User: An arginine on a helix of this target, L-dopachrome isomerase from Lentisphaerota, meets acidic side chains from both halves of an antibody Fv.

Target: MPLVKVETSVSCDAALKEKIIKALSRICAEETGKPERYVAVVFENDAMISFGGELCSGAWVEVRGIGGLDGKVNQKISHAVCTLLNKELGIATSNIYINFTNVAASDWGCNGTTFG

Starting Fv: VH: EVQLLESGGGLVQPGGSLRLSCAASGFTFILFEMSWVRQAPGKGLEWVSSIFLIRGSTYYADSVKGRFTISRDNSKNTLYLQMNSLRAEDTAVYYCARGAGFTGNSPDNGPVWGQGTTVTVSS VL: QAVLTQPASLSASPGASASLTCTLRSGINVGKYNIYWYQQKPGSPPQYLLRYHTDRWKQQGSGVPSRFSGSKDASANAGILLISGLQSEDEADYYCMIDHNNRDVFGGGTKLTVL

The two are predicted to dock like this:
């Protein structure tokens, strides 16, 4: 059960958001090896972002999953996500932070219960 | 202990209908993708249909699409396969299968198979 | 063209190792898939053995001996089931499977004979 959540300062119309959401979903499925139907993506634009005390054109990304996020997988996702956001939003990759979190099954809720 | 118990197989004429059932126990049914897989006599495994846990999305092999309908009753922990317009080539043992949970590496979330129910389509 | 290809048969001696291959069709990259392995003995349903994606994302089925292991051969575009220390009870049909385009796709199966 992977999740990719993006918050960016860049303003995006609906067509651009849909394009990025679909690309993030495919990146996550391909690099984790999990079927894409298990991937959730959340994308929010027009956030105010600072890094190092400076307001900037940037993005904050959270990648969560019930296992399957290890050093090699995470490096591939970071590369693919940063490349995508740079290409589509013009954000410098140095202004993109990504946090990876493996979640216990008992801490992931679905359909009124938990996976653990 | 995880258990899947199929029923509803039998002898049926071509063009006939059958409804297969699979009673599930020992796991949280609503959190798992469920599938039907069949095996014709002396042949390999052929996936038939799956029903997903989110949005109830259904998927079918081309050989059964339009004739078979998968469904689930989460209140009864039961999976169904409605088979219409049956053909001789539908003759097989039909297995109920719990899909792999992509919820971790625990052995308890691995695929599980039932004992199967036999469907024979013959005049 | 078949999505998954397995050799129809394989023979090996007791105590030896058997390496069963599951080759994906050209254009389907083995590196992107969990490869599932099932054992089936005559008259019985299939039994789940293991799943392999990477060394850190894999699963041994409940009660499956550690002499069964999964891997991948990227140059051959194949999943591998290794059975070491072969025993007579390992004589069975072995199927691989992947989840491809929302379908469970099975290989044709390999009959393993232990002589």
């Amino acid at each position: 059960m992977p999740l990719v959540k993006v918050e960016t300062s860049v303003s995006c119309d609906a067509a651009l958001k849909e394009k990025i959401i679909k690309a993030l979903s495919r990146i996550c499925a391909e690099e984790t090896g999990k079927p894409e139907r298990y991937v959730a993506v959340v994308f929010e634009n027009d956030a105010m972002i600072s890094f190092g005390g400076e307001l900037c054109s940037g993005a904050w990304v959270e990648v969560r999953g019930i296992g399957g996020l290890d050093g090699k997988v995470n490096q591939k996702i970071s590369h693919a996500v940063c490349t995508l956001l740079n290409k589509e939003l013009g954000i410098a990759t140095s202004n993109i932070y990504i946090n990876f979190t493996n979640v216990a099954a008992s801490d992931w809720g679905c359909n009124g219960t938990t996976f653990g | 202990e995880v258990q899947l118990l199929e029923s509803g197989g039998g002898l049926v004429q071509p063009g006939g209908s059958l409804r297969l059932s699979c009673a599930a126990s020992g796991f949280t049914f609503i959190l798992f993708e469920m599938s039907w897989v069949r095996q014709a006599p002396g042949k390999g495994l052929e996936w038939v249909s799956s029903i997903f846990l989110i949005r109830g999305s259904t998927y079918y092999a081309d050989s059964v699409k339009g004739r078979f309908t998968i469904s689930r009753d989460n209140s009864k922990n039961t999976l169904y396969l409605q088979m219409n317009s049956l053909r001789a080539e539908d003759t097989a043992v039909y297995y109920c299968a719990r899909g792999a949970g992509f919820t971790g590496n625990s052995p308890d979330n691995g695929p599980v198979w039932g004992q199967g129910t036999t469907v024979t389509v013959s005049s | 063209q078949a999505v998954l290809t397995q050799p129809a048969s394989l023979s090996a001696s007791p105590g030896a190792s058997a390496s069963l291959t599951c080759t994906l069709r050209s254009g389907i990259n083995v590196g992107k898939y969990n490869i599932y392995w099932y054992q089936q003995k005559p008259g019985s349903p299939p039994q789940y053995l293991l799943r392999y994606h990477t060394d850190r994302w894999k699963q041994q089925g409940s009660g499956v001996p550690s002499r069964f292991s999964g891997s991948k051969d990227a140059s051959a575009n194949a999943g591998i089931l290794l059975i070491s220390g072969l025993q007579s009870e390992d004589e069975a049909d072995y199927y691989c499977m992947i989840d491809h385009n929302n379908r469970d796709v099975f290989g044709g199966g390999t009959k393993l004979t232990v002589l």

How should I read the variants?

Expert: Every structure and binding effect here is a computational prediction, not a measurement. HC and LC mark the binder's heavy and light chains, each numbered sequentially. Each trial is compared with the reference, the best design so far.

User: What happens with HC Phe52Gln + HC Phe102Tyr + LC Asn34Gly?

Expert: HC Phe52 rests against target Arg37 and Tyr38. HC Phe102 touches target Lys34, Pro35 and Tyr38 and shares a backbone hydrogen bond with Met1. LC Asn34 hydrogen-bonds to the target's Gly33 backbone. The combination is predicted to be very harmful. No reliable pose emerges, and no single change can be blamed.

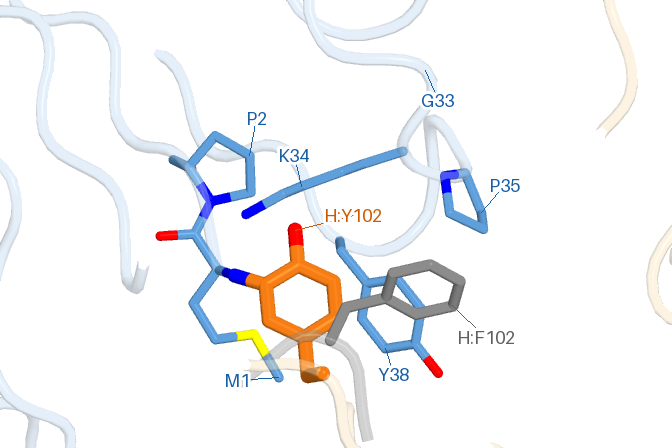
HC Phe102Tyr, old side chain gray and new orange, with target Met1, Lys34, Pro35 and Tyr38 in blue. The close-ups each come from a single predicted structure, whose polar contacts are dashed; the discussion ignores those that don't recur across predictions.

User: And HC Ile30Tyr?

Expert: This CDR-H1 isoleucine lies against target Asn111. With tyrosine, the modelled interface deteriorates sharply. The ring may be too bulky beside this target loop, though its placement is uncertain.

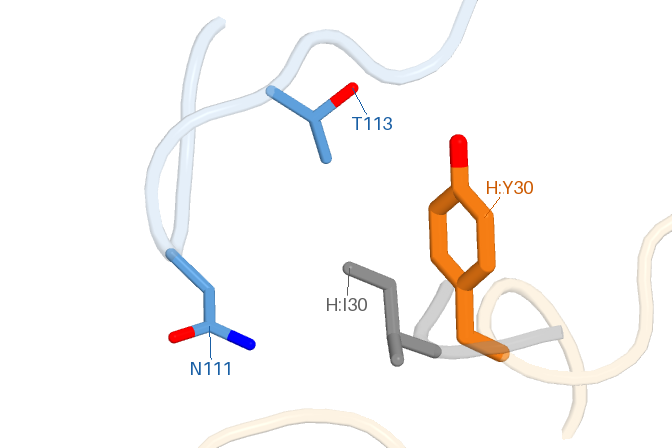
HC Ile30Tyr with target Asn111 and Thr113.

User: What about HC Glu33Arg?

Expert: The glutamate forms a salt bridge with target Arg37 and a hydrogen bond with Tyr38. The variant is far less likely to bind, by the model. Its contacts are unresolved, but repulsion between the arginines is a plausible cause.

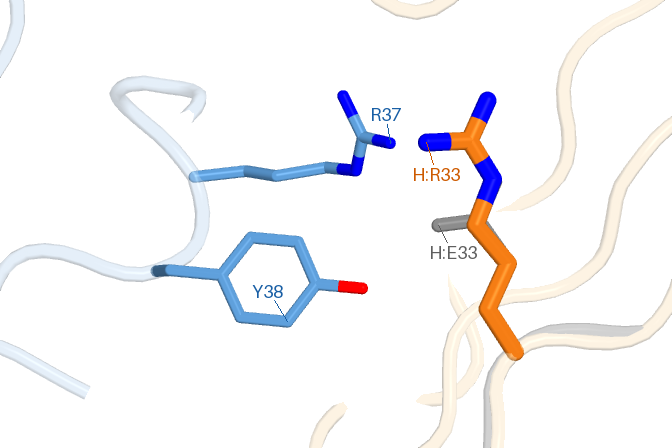
HC Glu33Arg laid onto the earlier design's pose, with target Arg37 and Tyr38.

User: How does HC Phe52Leu + HC Ile54Val + HC Phe102Tyr fare?

Expert: Both phenylalanines touch target Tyr38 and nearby residues, while HC Ile54 meets target Cys110. This set is predicted to be very harmful, leaving no dependable pose. HC Phe102Tyr also appears in the first trial, but neither trial isolates it.

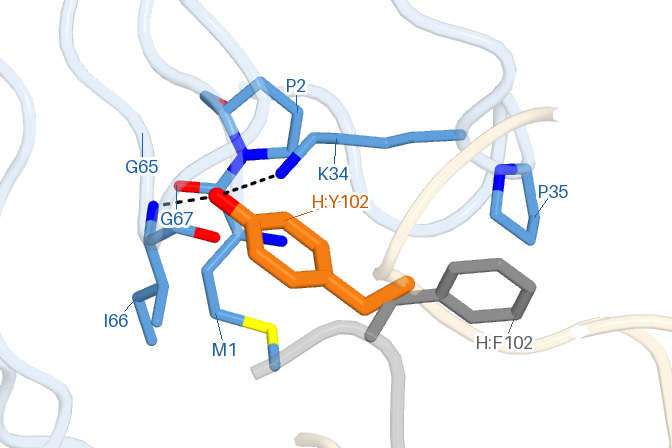
HC Phe102Tyr with target Met1, Lys34, Pro35 and Ile66.

User: What does LC Trp57Tyr do?

Expert: This CDR-L2 tryptophan covers target Lys34, Gly67 and Gly68. The modelled interface deteriorates, and the pose becomes uncertain. This particular reference may rely on the broader ring's packing.

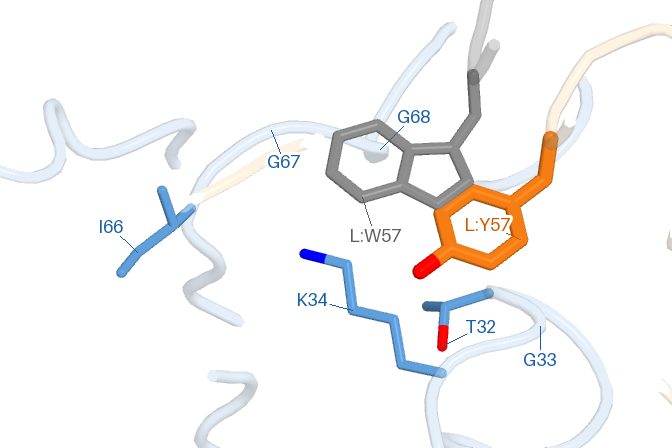
LC Trp57Tyr with target Lys34, Gly67 and Gly68.

User: And LC Trp57Asn?

Expert: It replaces the same ring over target Lys34 and the glycines, and is predicted to be harmful. Lost packing could again be responsible in this setting, but there is no trustworthy pose to check.

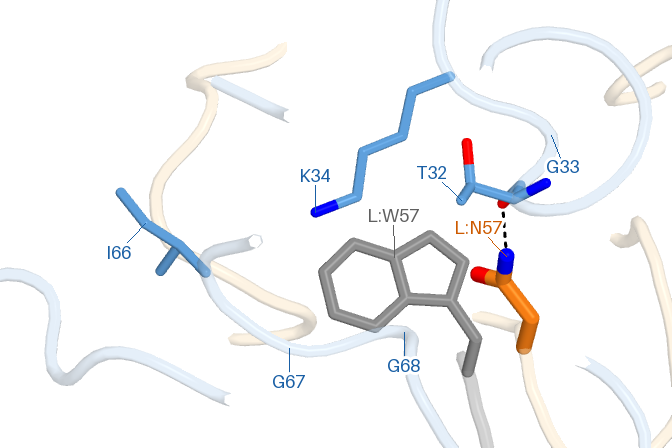
LC Trp57Asn with target Thr32, Lys34, Gly67 and Gly68.

User: What follows from LC Asn102Tyr?

Expert: The CDR-L3 asparagine hydrogen-bonds to target Arg37. With tyrosine, the Fv is less likely to bind, by the model. The new geometry is unclear; perhaps the longer side chain cannot preserve that bond.

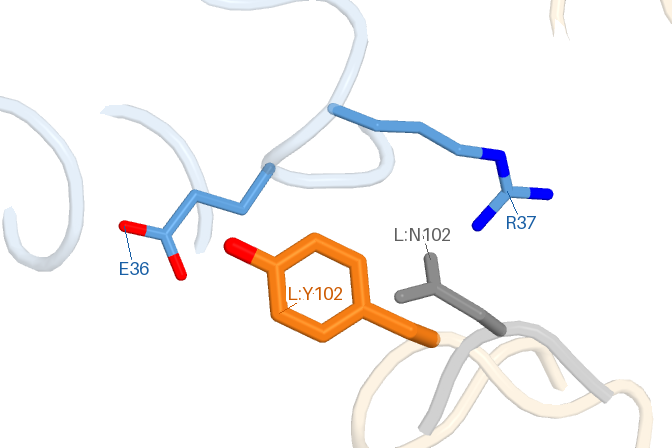
LC Asn102Tyr with target Glu36 and Arg37.

User: How about HC Leu53Ile?

Expert: This CDR-H2 leucine sits against target Tyr38 and Phe115. The change is predicted to be harmless but no better, so the reference stays. Isoleucine keeps Phe115, loses Tyr38 and gains a backbone hydrogen bond to target Asn111, possibly an even trade.

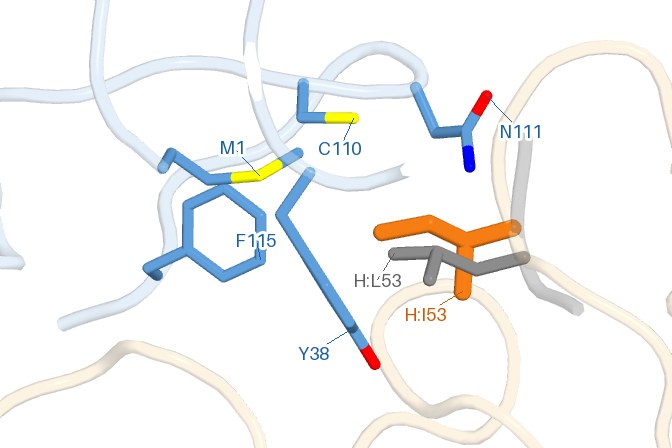
HC Leu53Ile with target Tyr38, Asn111 and Phe115.

User: And HC Leu53Phe?

Expert: Starting from the same leucine contacts with target Tyr38 and Phe115, the modelled interface improves, making this the reference. Phenylalanine keeps both and reaches target Met1 and Cys110, although HC Ile54 loses Cys110. The larger ring probably fills this hydrophobic patch better than leucine or isoleucine.

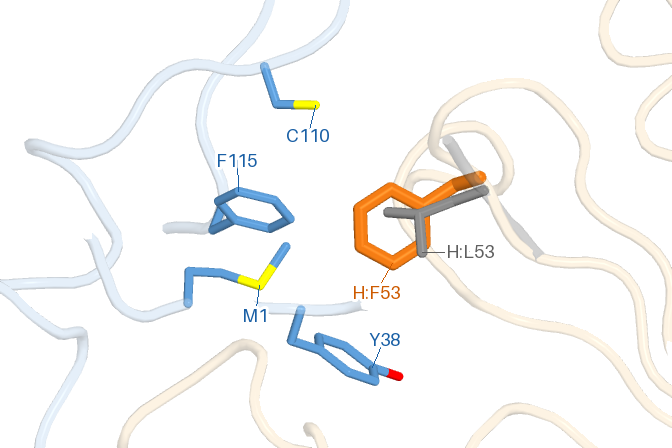
HC Leu53Phe with target Met1, Tyr38, Cys110 and Phe115.

User: What comes of HC Glu33Asp + HC Gly101Leu + LC His53Tyr?

Expert: In this reference, HC Glu33 pairs with target Arg37, and HC Gly101 in CDR-H3 has no consistent partner. LC His53 touches target Thr32 and Gly33, hydrogen-bonding to the Thr32 backbone. Together the changes are predicted to be helpful, and all three carry forward.

HC Asp33 keeps the salt bridge while packing against and hydrogen-bonding to target Tyr38. HC Leu101 reaches target Phe115. LC Tyr53 touches target Gly33 and bonds to the Glu30 backbone. Elsewhere, LC Arg56 gains a salt bridge with target Asp70, and HC Ile30 and HC Phe102 gain backbone hydrogen bonds, while some packing disappears, including HC Phe52 against target Tyr38. The added polar contacts may explain the gain, but credit belongs to the set.

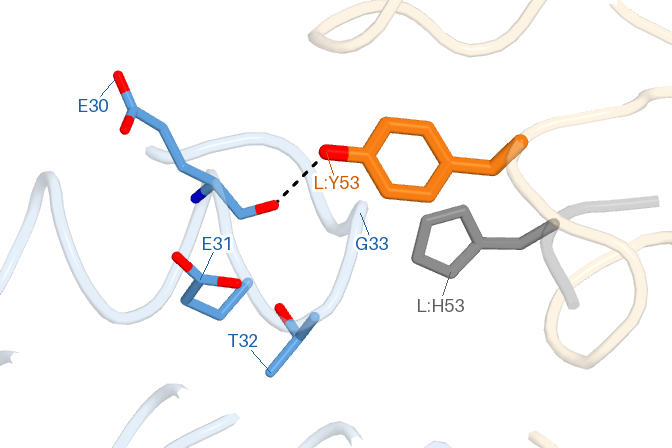
LC His53Tyr with target Glu30, Thr32 and Gly33.

User: What about LC Arg56Ser?

Expert: The arginine lies against target Asp70 and pairs with its charge. Replacing it is predicted to be harmless, and the reference is unchanged. Serine only grazes Asp70, suggesting that the salt bridge contributes little.

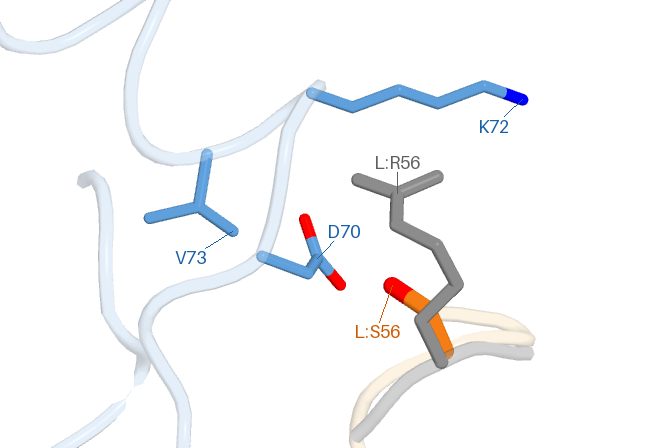
LC Arg56Ser with target Asp70, Lys72 and Val73.

User: What does LC Trp57Asn do on this reference?

Expert: Here tryptophan contacts target Gly33, Lys34 and Gly68 and hydrogen-bonds to the Thr32 backbone. The variant is more likely to bind, by the model, and becomes the reference. Asparagine keeps the hydrogen bond without the packing, and HC Ile30 stops packing against target Asn111. The same change is predicted to be harmful on the starting Fv, so the intervening changes may seat this loop differently. The contacts alone do not explain the gain.

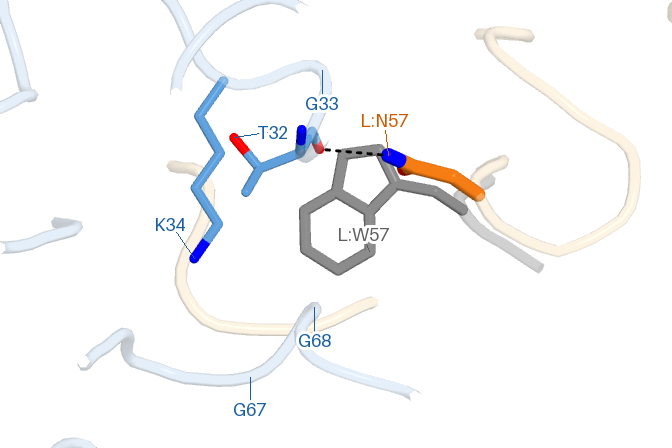
LC Trp57Asn with target Thr32, Gly33, Lys34 and Gly68.

User: And HC Thr103Met?

Expert: This CDR-H3 threonine meets target Ile66 and Phe115. The modelled interface holds steady, so threonine stays. Methionine touches the same pair, its length apparently adding little, while LC Arg56 comes against the like-charged target Lys72.

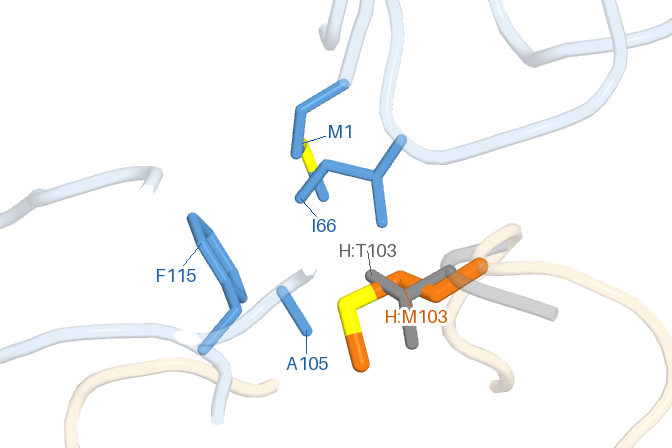
HC Thr103Met with target Ile66 and Phe115.

User: How does HC Leu101Asp fare?

Expert: The leucine leans on target Phe115. The change is predicted to be harmless but is not kept. Aspartate finds no lasting partner, and HC Phe102 loses its backbone bond to target Lys34, while HC Ile30 and LC Arg56 gain packing on target Asn111 and Lys72, respectively. The leucine contact seems dispensable.

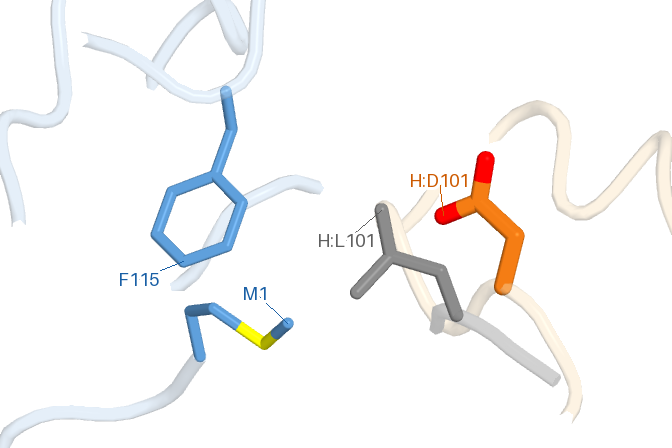
HC Leu101Asp with target Met1 and Phe115.

User: Which design ranks highest overall?

Expert: The one carrying HC Glu33Asp + HC Leu53Phe + HC Gly101Leu + LC His53Tyr + LC Trp57Asn. By the model, it is far more likely to bind than the starting Fv, and its interface is confidently predicted.

Its sequence: VH: EVQLLESGGGLVQPGGSLRLSCAASGFTFILFDMSWVRQAPGKGLEWVSSIFFIRGSTYYADSVKGRFTISRDNSKNTLYLQMNSLRAEDTAVYYCARGALFTGNSPDNGPVWGQGTTVTVSS VL: QAVLTQPASLSASPGASASLTCTLRSGINVGKYNIYWYQQKPGSPPQYLLRYYTDRNKQQGSGVPSRFSGSKDASANAGILLISGLQSEDEADYYCMIDHNNRDVFGGGTKLTVL

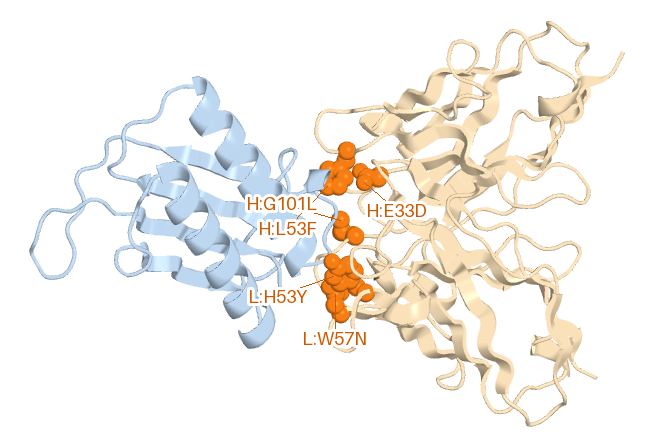
The whole final complex, target pale blue and binder pale orange, with side chains that differ from the start as orange spheres.

User: What does this target want from a binder?

Expert: The predictions favor surrounding target Arg37 with an acid at HC 33 and a small polar asparagine at LC 102, alongside the untested LC Asp99. They favor phenylalanine at HC 53 against target Tyr38, Cys110 and Phe115. HC Phe52, HC Phe102 and LC Asn34 seem worth keeping, though the evidence comes only from combined changes.

Hydrogen-bonding side chains at LC 53 and LC 57 suit the target backbone at Glu30 and Thr32, but LC Asn57 is favored only with the other retained changes present. LC 56, HC 101 and HC 103 tolerate the substitutions tried. The predictions argue against a positive charge at HC 33 and against a bulky tyrosine at HC 30 or LC 102.